Biochemist: The target is a 2'-5' RNA ligase family protein from Stenotrophomonas, possibly just one domain of it: MVLELPDPVAAAVLAIRRRYDPRLAGFPAEITVAGSSGVGPLLAGQALEPVLECMQGIVDACLPIRMRFAGLRRFASGPVTWLAPADPAPLVALHQRLAGSGLAFAPHRFEFTPHCSVCSIALDPPLQQQLLTEPVPVEAFELSRLALYAVVDGRTQLLHRAERRQTH

The starting design is a 67-residue minibinder: MRALELARRAARRLARRPNVRILSIQPLFTLSDGSELWALSFVRRDRRGREHRKLEVIDENSDVDFD

The predicted pose of the binder on its target:
């Protein structure tokens, strides 16, 4: 389950991915809120309707989130380079609401660390240093779209998207 | 027909093709009418030998004749 990045920040993320990890550029620019750090993926075989109701509840209670990226980081273990939110607190609150929703998630493996990946492979040291100096998108943007994807064998398929209705 | 049986049928048809390899058939969710969603995952090689991963979501109404 992910928060989708809007343009133009999404396009900026994909441009970095194309230079350093072209395979990753084939995936949407997003911040994972369940299925990575924090609670794991939704367990297979559960009823879909409660999941969709929970998603709409999250949208209504937590979105939009105005944020910006603070810079590029790496996890202490593994090859991932990622964009860090300047203020993760609204994303942590959203994750806590999702984790407490009563939906069935795989076990918690790592502390929830909201991030947007730009490279998921190990790079040679000169190229890794070049990546860490990339101009990163610093303009503020709104997260307004929560999406549920099936992720199987390195492929994704959109199952449902929930967003805040525009006011008239 | 149940979505699992449709997914298995599709997998058997695809597996007869020399350029296709089945990766998995996995359950996703149950629906309010008691039917299920299943994922059929496979690899297809193109004419240049490059492998492309494919993911199909199957329900009881899916057309499983993939080209």
């Amino acid at each position: 389950m992910v928060l989708e990045l809007p343009d133009p920040v999404a396009a900026a993320v994909l441009a970095i991915r194309r230079r350093y990890d072209p395979r990753l550029a084939g995936f949407p620019a997003e911040i994972t809120v369940a299925g990575s750090s924090g609670v794991g993926p939704l367990l297979a075989g559960q009823a879909l309707e409660p999941v969709l109701e929970c998603m709409q509840g999250i949208v209504d209670a937590c979105l939009p989130i105005r944020m910006r990226f603070a810079g590029l980081r790496r996890f202490a273990s593994g090859p991932v380079t990622w964009l860090a939110p300047a203020d993760p607190a609204p994303l942590v609150a959203l994750h806590q609401r999702l984790a407490g929703s009563g939906l069935a998630f795989a076990p918690h493996r790592f502390e929830f660390t909201p991030h947007c990946s730009v490279c998921s492979i190990a790079l040679d040291p000169p190229l890794q240093q070049q990546l860490l100096t990339e101009p990163v998108p610093v303009e503020a943007f709104e997260l307004s779209r929560l999406a549920l994807y099936a992720v199987v064998d390195g492929r994704t398929q959109l199952l449902h998207r929930a967003e805040r209705r525009q006011t008239h | 027909m149940r979505a699992l049986e449709l997914a298995r049928r599709a997998a058997r048809r695809l597996a007869r093709r020399p350029n296709v390899r089945i990766l998995s058939i996995q359950p996703l969710f149950t629906l309010s009418d008691g039917s299920e969603l299943w994922a059929l995952s496979f690899v297809r090689r193109d004419r240049r030998g490059r492998e492309h991963r494919k993911l199909e979501v199957i329900d009881e109404n899916s057309d499983v004749d993939f080209d």

How does it sit on the target?

Structural biologist: Every structure and binding effect here is computed, not measured. The binder's first strand runs along a target loop, with L28 and T30 making backbone hydrogen bonds to target G45, Q46 and L48. Binder F29 nestles among target Q46, L48, L148 and L159, while binder L31 also leans on L48.

On the third strand, binder L55 and V57 cover the target's V152 to L159 hairpin. Binder S24, S41 and R53 hydrogen-bond to target D153 at its turn. Each round edits the template, meaning the best design so far.

Biochemist: If we make R2K, L4K and D67N, do we lose affinity?

Structural biologist: No, we are predicted to gain it, and this becomes the template. These positions lie near the binder's ends and make no lasting target contact before or after, so the contacts don't explain the gain.

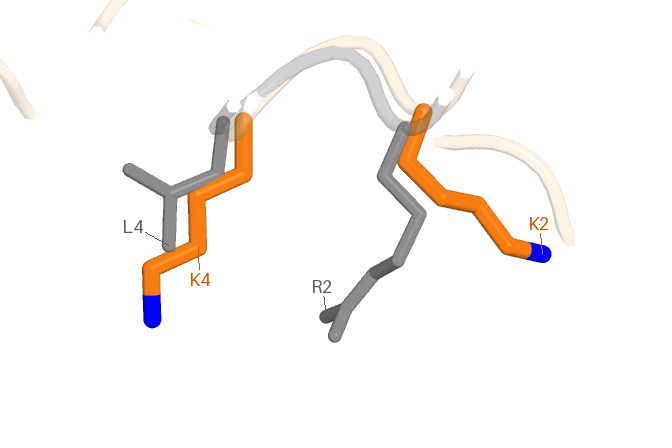
R2K and L4K, with old side chains gray and new ones orange; target residues, otherwise blue, are too distant to appear. Here and below, any dashes link polar atoms that lie close in one sampled model; the discussion ignores those that don't recur across predictions.

Biochemist: Suppose Q26I were present. Would this be a poorer binder?

Structural biologist: No, it is predicted to be about as good as before. On the first strand, glutamine only grazes target V152, whereas isoleucine rests against it. That hydrophobic pairing brings no clear benefit, so Q26 stays.

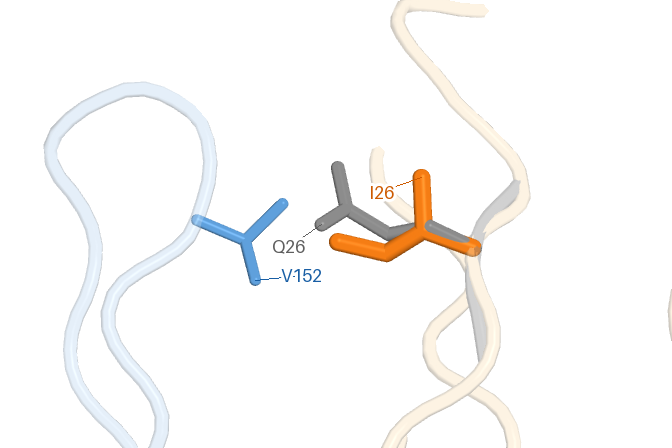
Q26I beside target V152.

Biochemist: Would L28M be preferred over the template?

Structural biologist: No, the template is predicted to bind far better. The backbone bond to target G45 survives, but the side chain shifts from target A150 to L159, and binder L55 loses touch with target T156. Branched leucine may fit here better than flexible methionine.

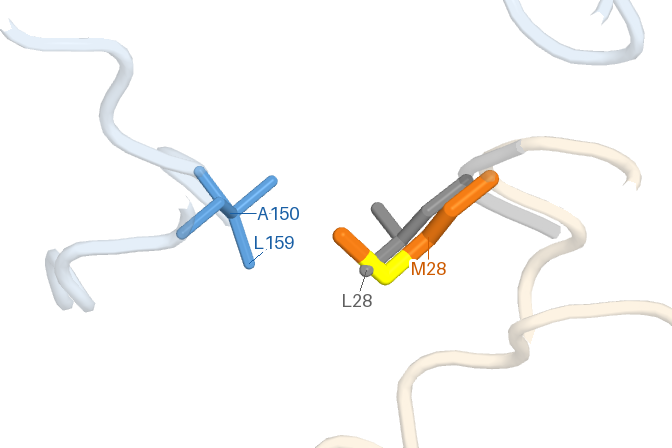
L28M with target A150 and L159.

Biochemist: Is combining L28A, T30Y and L31V deleterious to binding?

Structural biologist: Yes, severely so in the prediction. The variant cannot be placed reliably, so its contacts are unknown. Shrinking both leucines could strip packing from target A150 and L48, and tyrosine could crowd the target loop, but no single edit can be blamed.

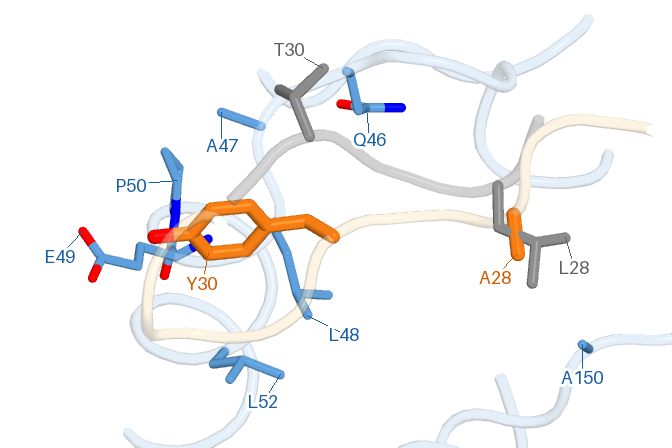
T30Y and L28A overlaid on the template's pose, near target Q46, L48 and A150.

Biochemist: Does a round with L23I, Q26E and T30V sacrifice binding strength?

Structural biologist: Yes, predicted strength falls, although the contacts don't show why. Binder I23 still meets target D153, binder E26 grazes target V152, and binder V30 keeps the backbone bonds. A new negative charge near target D153 might be unwelcome, but that is a guess.

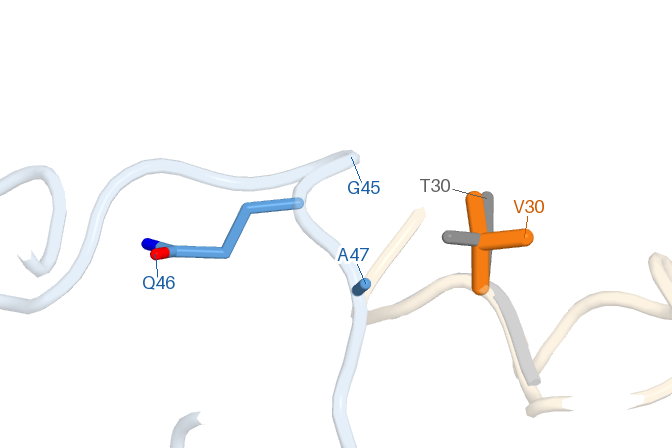
T30V with target G45, Q46 and A47.

Biochemist: Should the combination of S24P, Q26V and L37A be avoided?

Structural biologist: Yes, predicted binding drops sharply, and no dependable arrangement emerges. Binder Q26 and second-strand L37 only brush the target, but binder S24 hydrogen-bonds to target D153. Proline lacks that hydroxyl and tends to disrupt strands, a plausible cause that this round doesn't isolate.

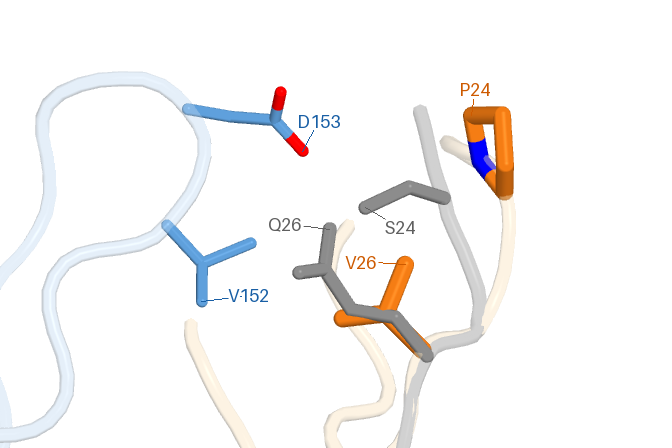
S24P and Q26V overlaid on the template's pose, with target V152 and D153.

Biochemist: If we make L31Y, do we lose affinity?

Structural biologist: Yes, modelled affinity falls. Tyrosine keeps the contact with target L48 and reaches E49, to which binder S32 gains a backbone hydrogen bond. Extra contacts need not mean a better fit, and the ring may suit target L48 less well than leucine does.

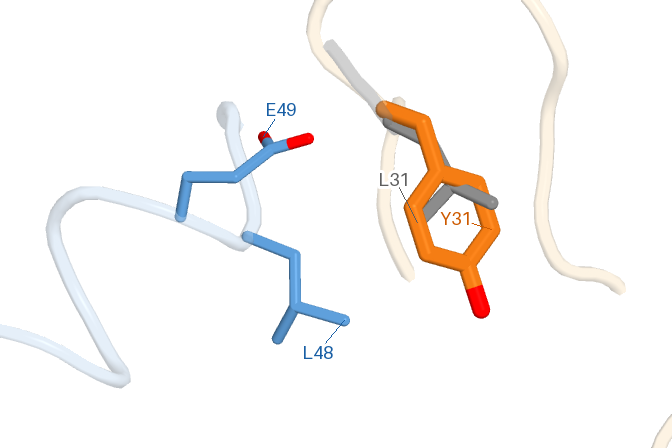
L31Y with target L48 and E49.

Biochemist: Suppose L55V were present. Would binding be poorer?

Structural biologist: Yes, it is expected to be. Valine still meets target V152, R155 and Q157 but loses T156. Binder A39 picks up target V152, while binder V57 loses target Q157. Leucine's extra reach probably covers this hairpin better.

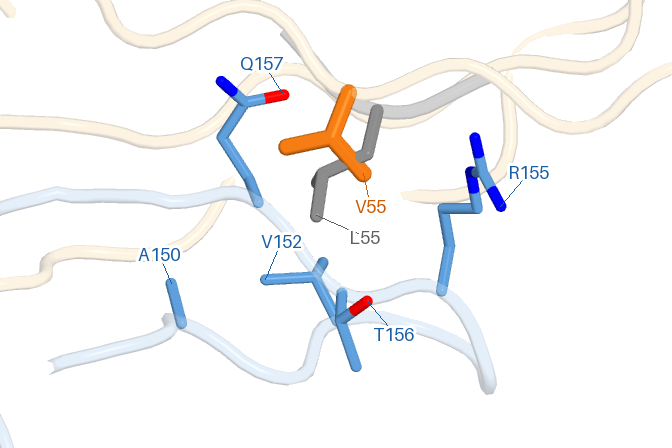
L55V with target V152, R155, T156 and Q157.

Biochemist: Would F42R be preferred over the template?

Structural biologist: Yes, it is predicted to bind better, and it is carried forward. Neither residue at this second-strand position holds a contact with the target. Arginine might suit a solvent-facing site better than phenylalanine, but the interface offers no explanation.

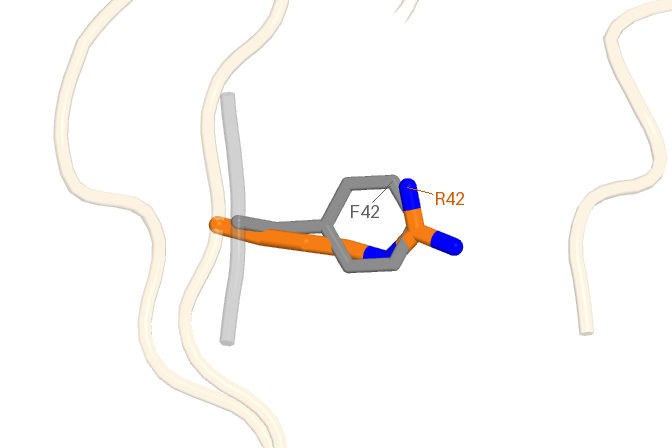
F42R, with no target residue near enough to draw.

Biochemist: Is P27F deleterious to binding?

Structural biologist: Yes, the computed loss is large, and the binder's placement becomes uncertain. Binder P27 only skims target A44, so lost packing seems an unlikely cause. Proline may shape the first strand just before its backbone pairing, or phenylalanine may be too bulky.

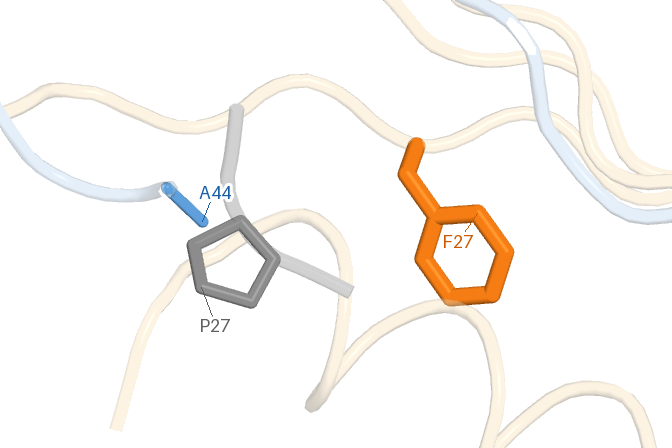
P27F overlaid on the template's pose, beside target A44.

Biochemist: Do S32A, S62T and V64T together sacrifice binding strength?

Structural biologist: No, predicted strength improves, and all three loop edits join the template. Going into this round, binder S32 touches and hydrogen-bonds to target E49, whereas alanine hardly reaches it. Binder positions 62 and 64 have no persistent target contact either way. Exposed hydrogen bonds compete with water and may be worth little, but the contacts don't account for the gain.

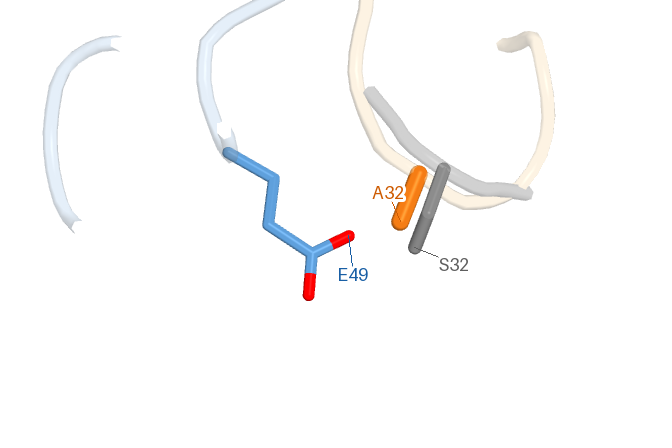
S32A beside target E49.

Biochemist: Should L31K be avoided?

Structural biologist: Yes, predicted binding drops. Lysine still lies against target L48, and binder T30 and A32 even gain hydrogen bonds to target Q46 and E49, respectively. A flexible, charged side chain is probably a poorer partner for that target leucine.

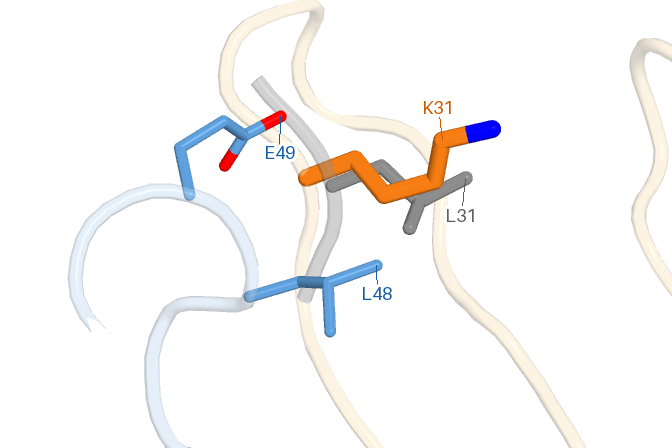
L31K with target L48 and E49.

Biochemist: If we make L31E instead, do we lose affinity?

Structural biologist: Yes, predicted affinity falls steeply, with no trustworthy structure to inspect. Glutamate would put a charge against target L48 and near the like-charged E49, which may be why it fares so poorly.

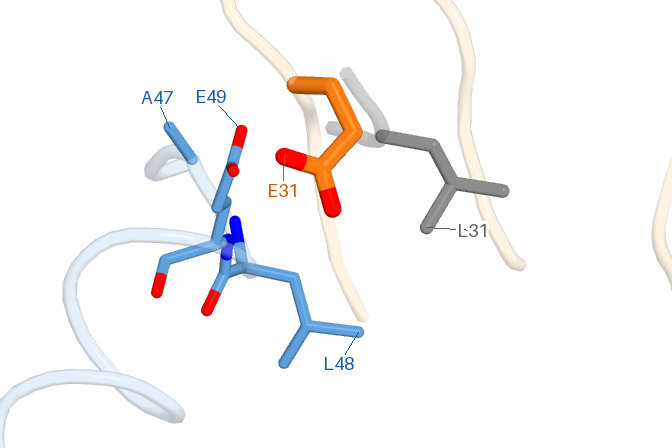
L31E overlaid on the template's pose, with target A47, L48 and E49.

Biochemist: Suppose L28I, S41F and L55F were present. Would this be a poorer binder?

Structural biologist: Yes, a far poorer one by prediction, and its position is unresolved. Phenylalanine cannot make the side-chain hydrogen bond from second-strand S41 to target D153. The new rings might also crowd the hairpin, and isoleucine might alter the fit at target A150. These effects can't be separated.

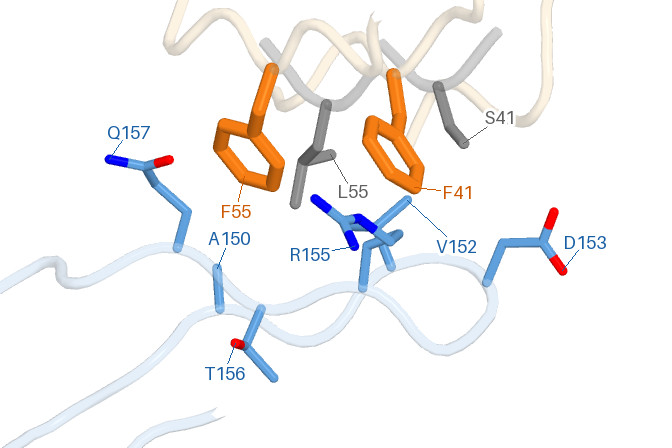
L55F and S41F with target V152, D153, R155 and Q157.

Biochemist: Would F29A be preferred over the template?

Structural biologist: No, the template is predicted to bind far better. Its F29 touches target L42, Q46, L48, L148 and L159, and with alanine there is no convincing docked arrangement. A methyl group cannot fill that leucine-rich space, which suggests the ring is an anchor.

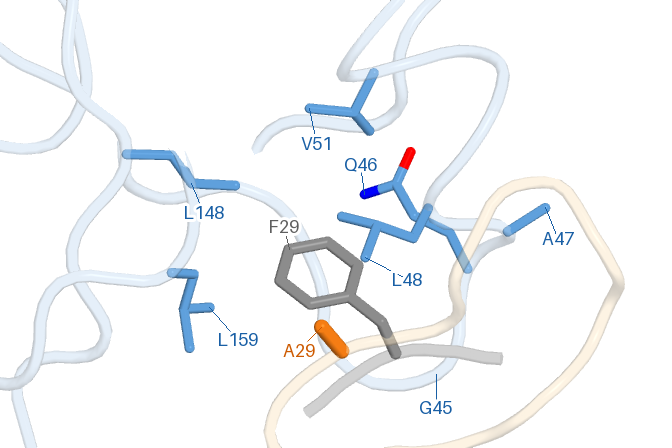
F29A overlaid on the template's pose, with target Q46, L48, L148 and L159.

Biochemist: Is F29A deleterious when combined with L28V and S41N?

Structural biologist: Yes, predicted binding is far below the template's, again with no reliable placement. Valine could weaken packing at target A150, and asparagine could disturb the bond to target D153, but losing the ring is already very costly alone.

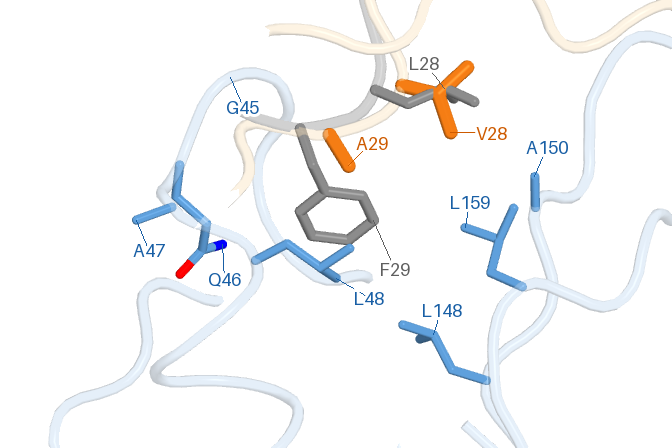
F29A and L28V overlaid on the template's pose, with target L48, L148, A150 and L159.

Biochemist: Do L23Y, F29S and L55H sacrifice binding strength?

Structural biologist: Yes, a great deal of predicted strength, and the new contacts can't be determined. Binder L23 normally rests on target D153, binder F29 among the target leucines, and binder L55 across the hairpin. Each replacement is more polar, so poorer packing is a reasonable inference.

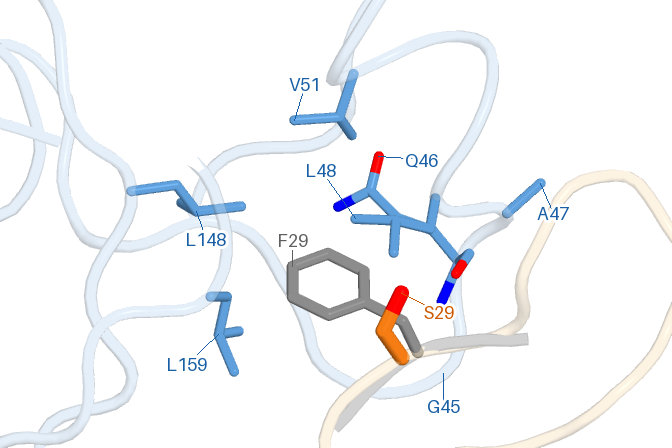
F29S overlaid on the template's pose, with target L48, L148 and L159.

Biochemist: Which design comes out best?

Structural biologist: The one carrying R2K, L4K, S32A, F42R, S62T, V64T and D67N. It is predicted to bind far better than the start, with a confidently modelled interface.

Its sequence is: MKAKELARRAARRLARRPNVRILSIQPLFTLADGSELWALSRVRRDRRGREHRKLEVIDENTDTDFN

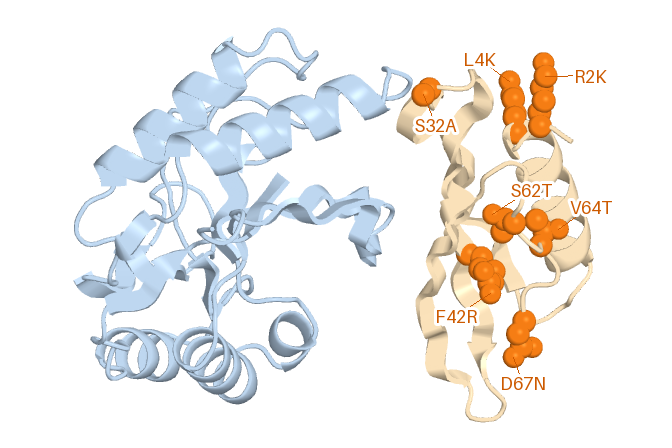
The final complex, with the target pale blue, the binder pale orange and side chains that differ from the start as orange spheres.

Biochemist: So what does this target want from a binder?

Structural biologist: The predictions favor a strand whose backbone, at binder positions 28 and 30, pairs with target G45, Q46 and L48. They favor a large hydrophobic side chain like F29 among the target's leucines, flanked by binder L28 on target A150 and binder L31 on target L48. At the hairpin they favor leucine at binder position 55, supported by V57. Binder S24, S41 and R53 supply hydrogen bonds around target D153, though none is tested alone.

They argue against shrinking binder F29 or L55, putting methionine at 28, placing tyrosine or a charge at 31, or swapping P27 for phenylalanine. The predicted gains all leave that core intact and come from edits at the rim of the interface or away from it.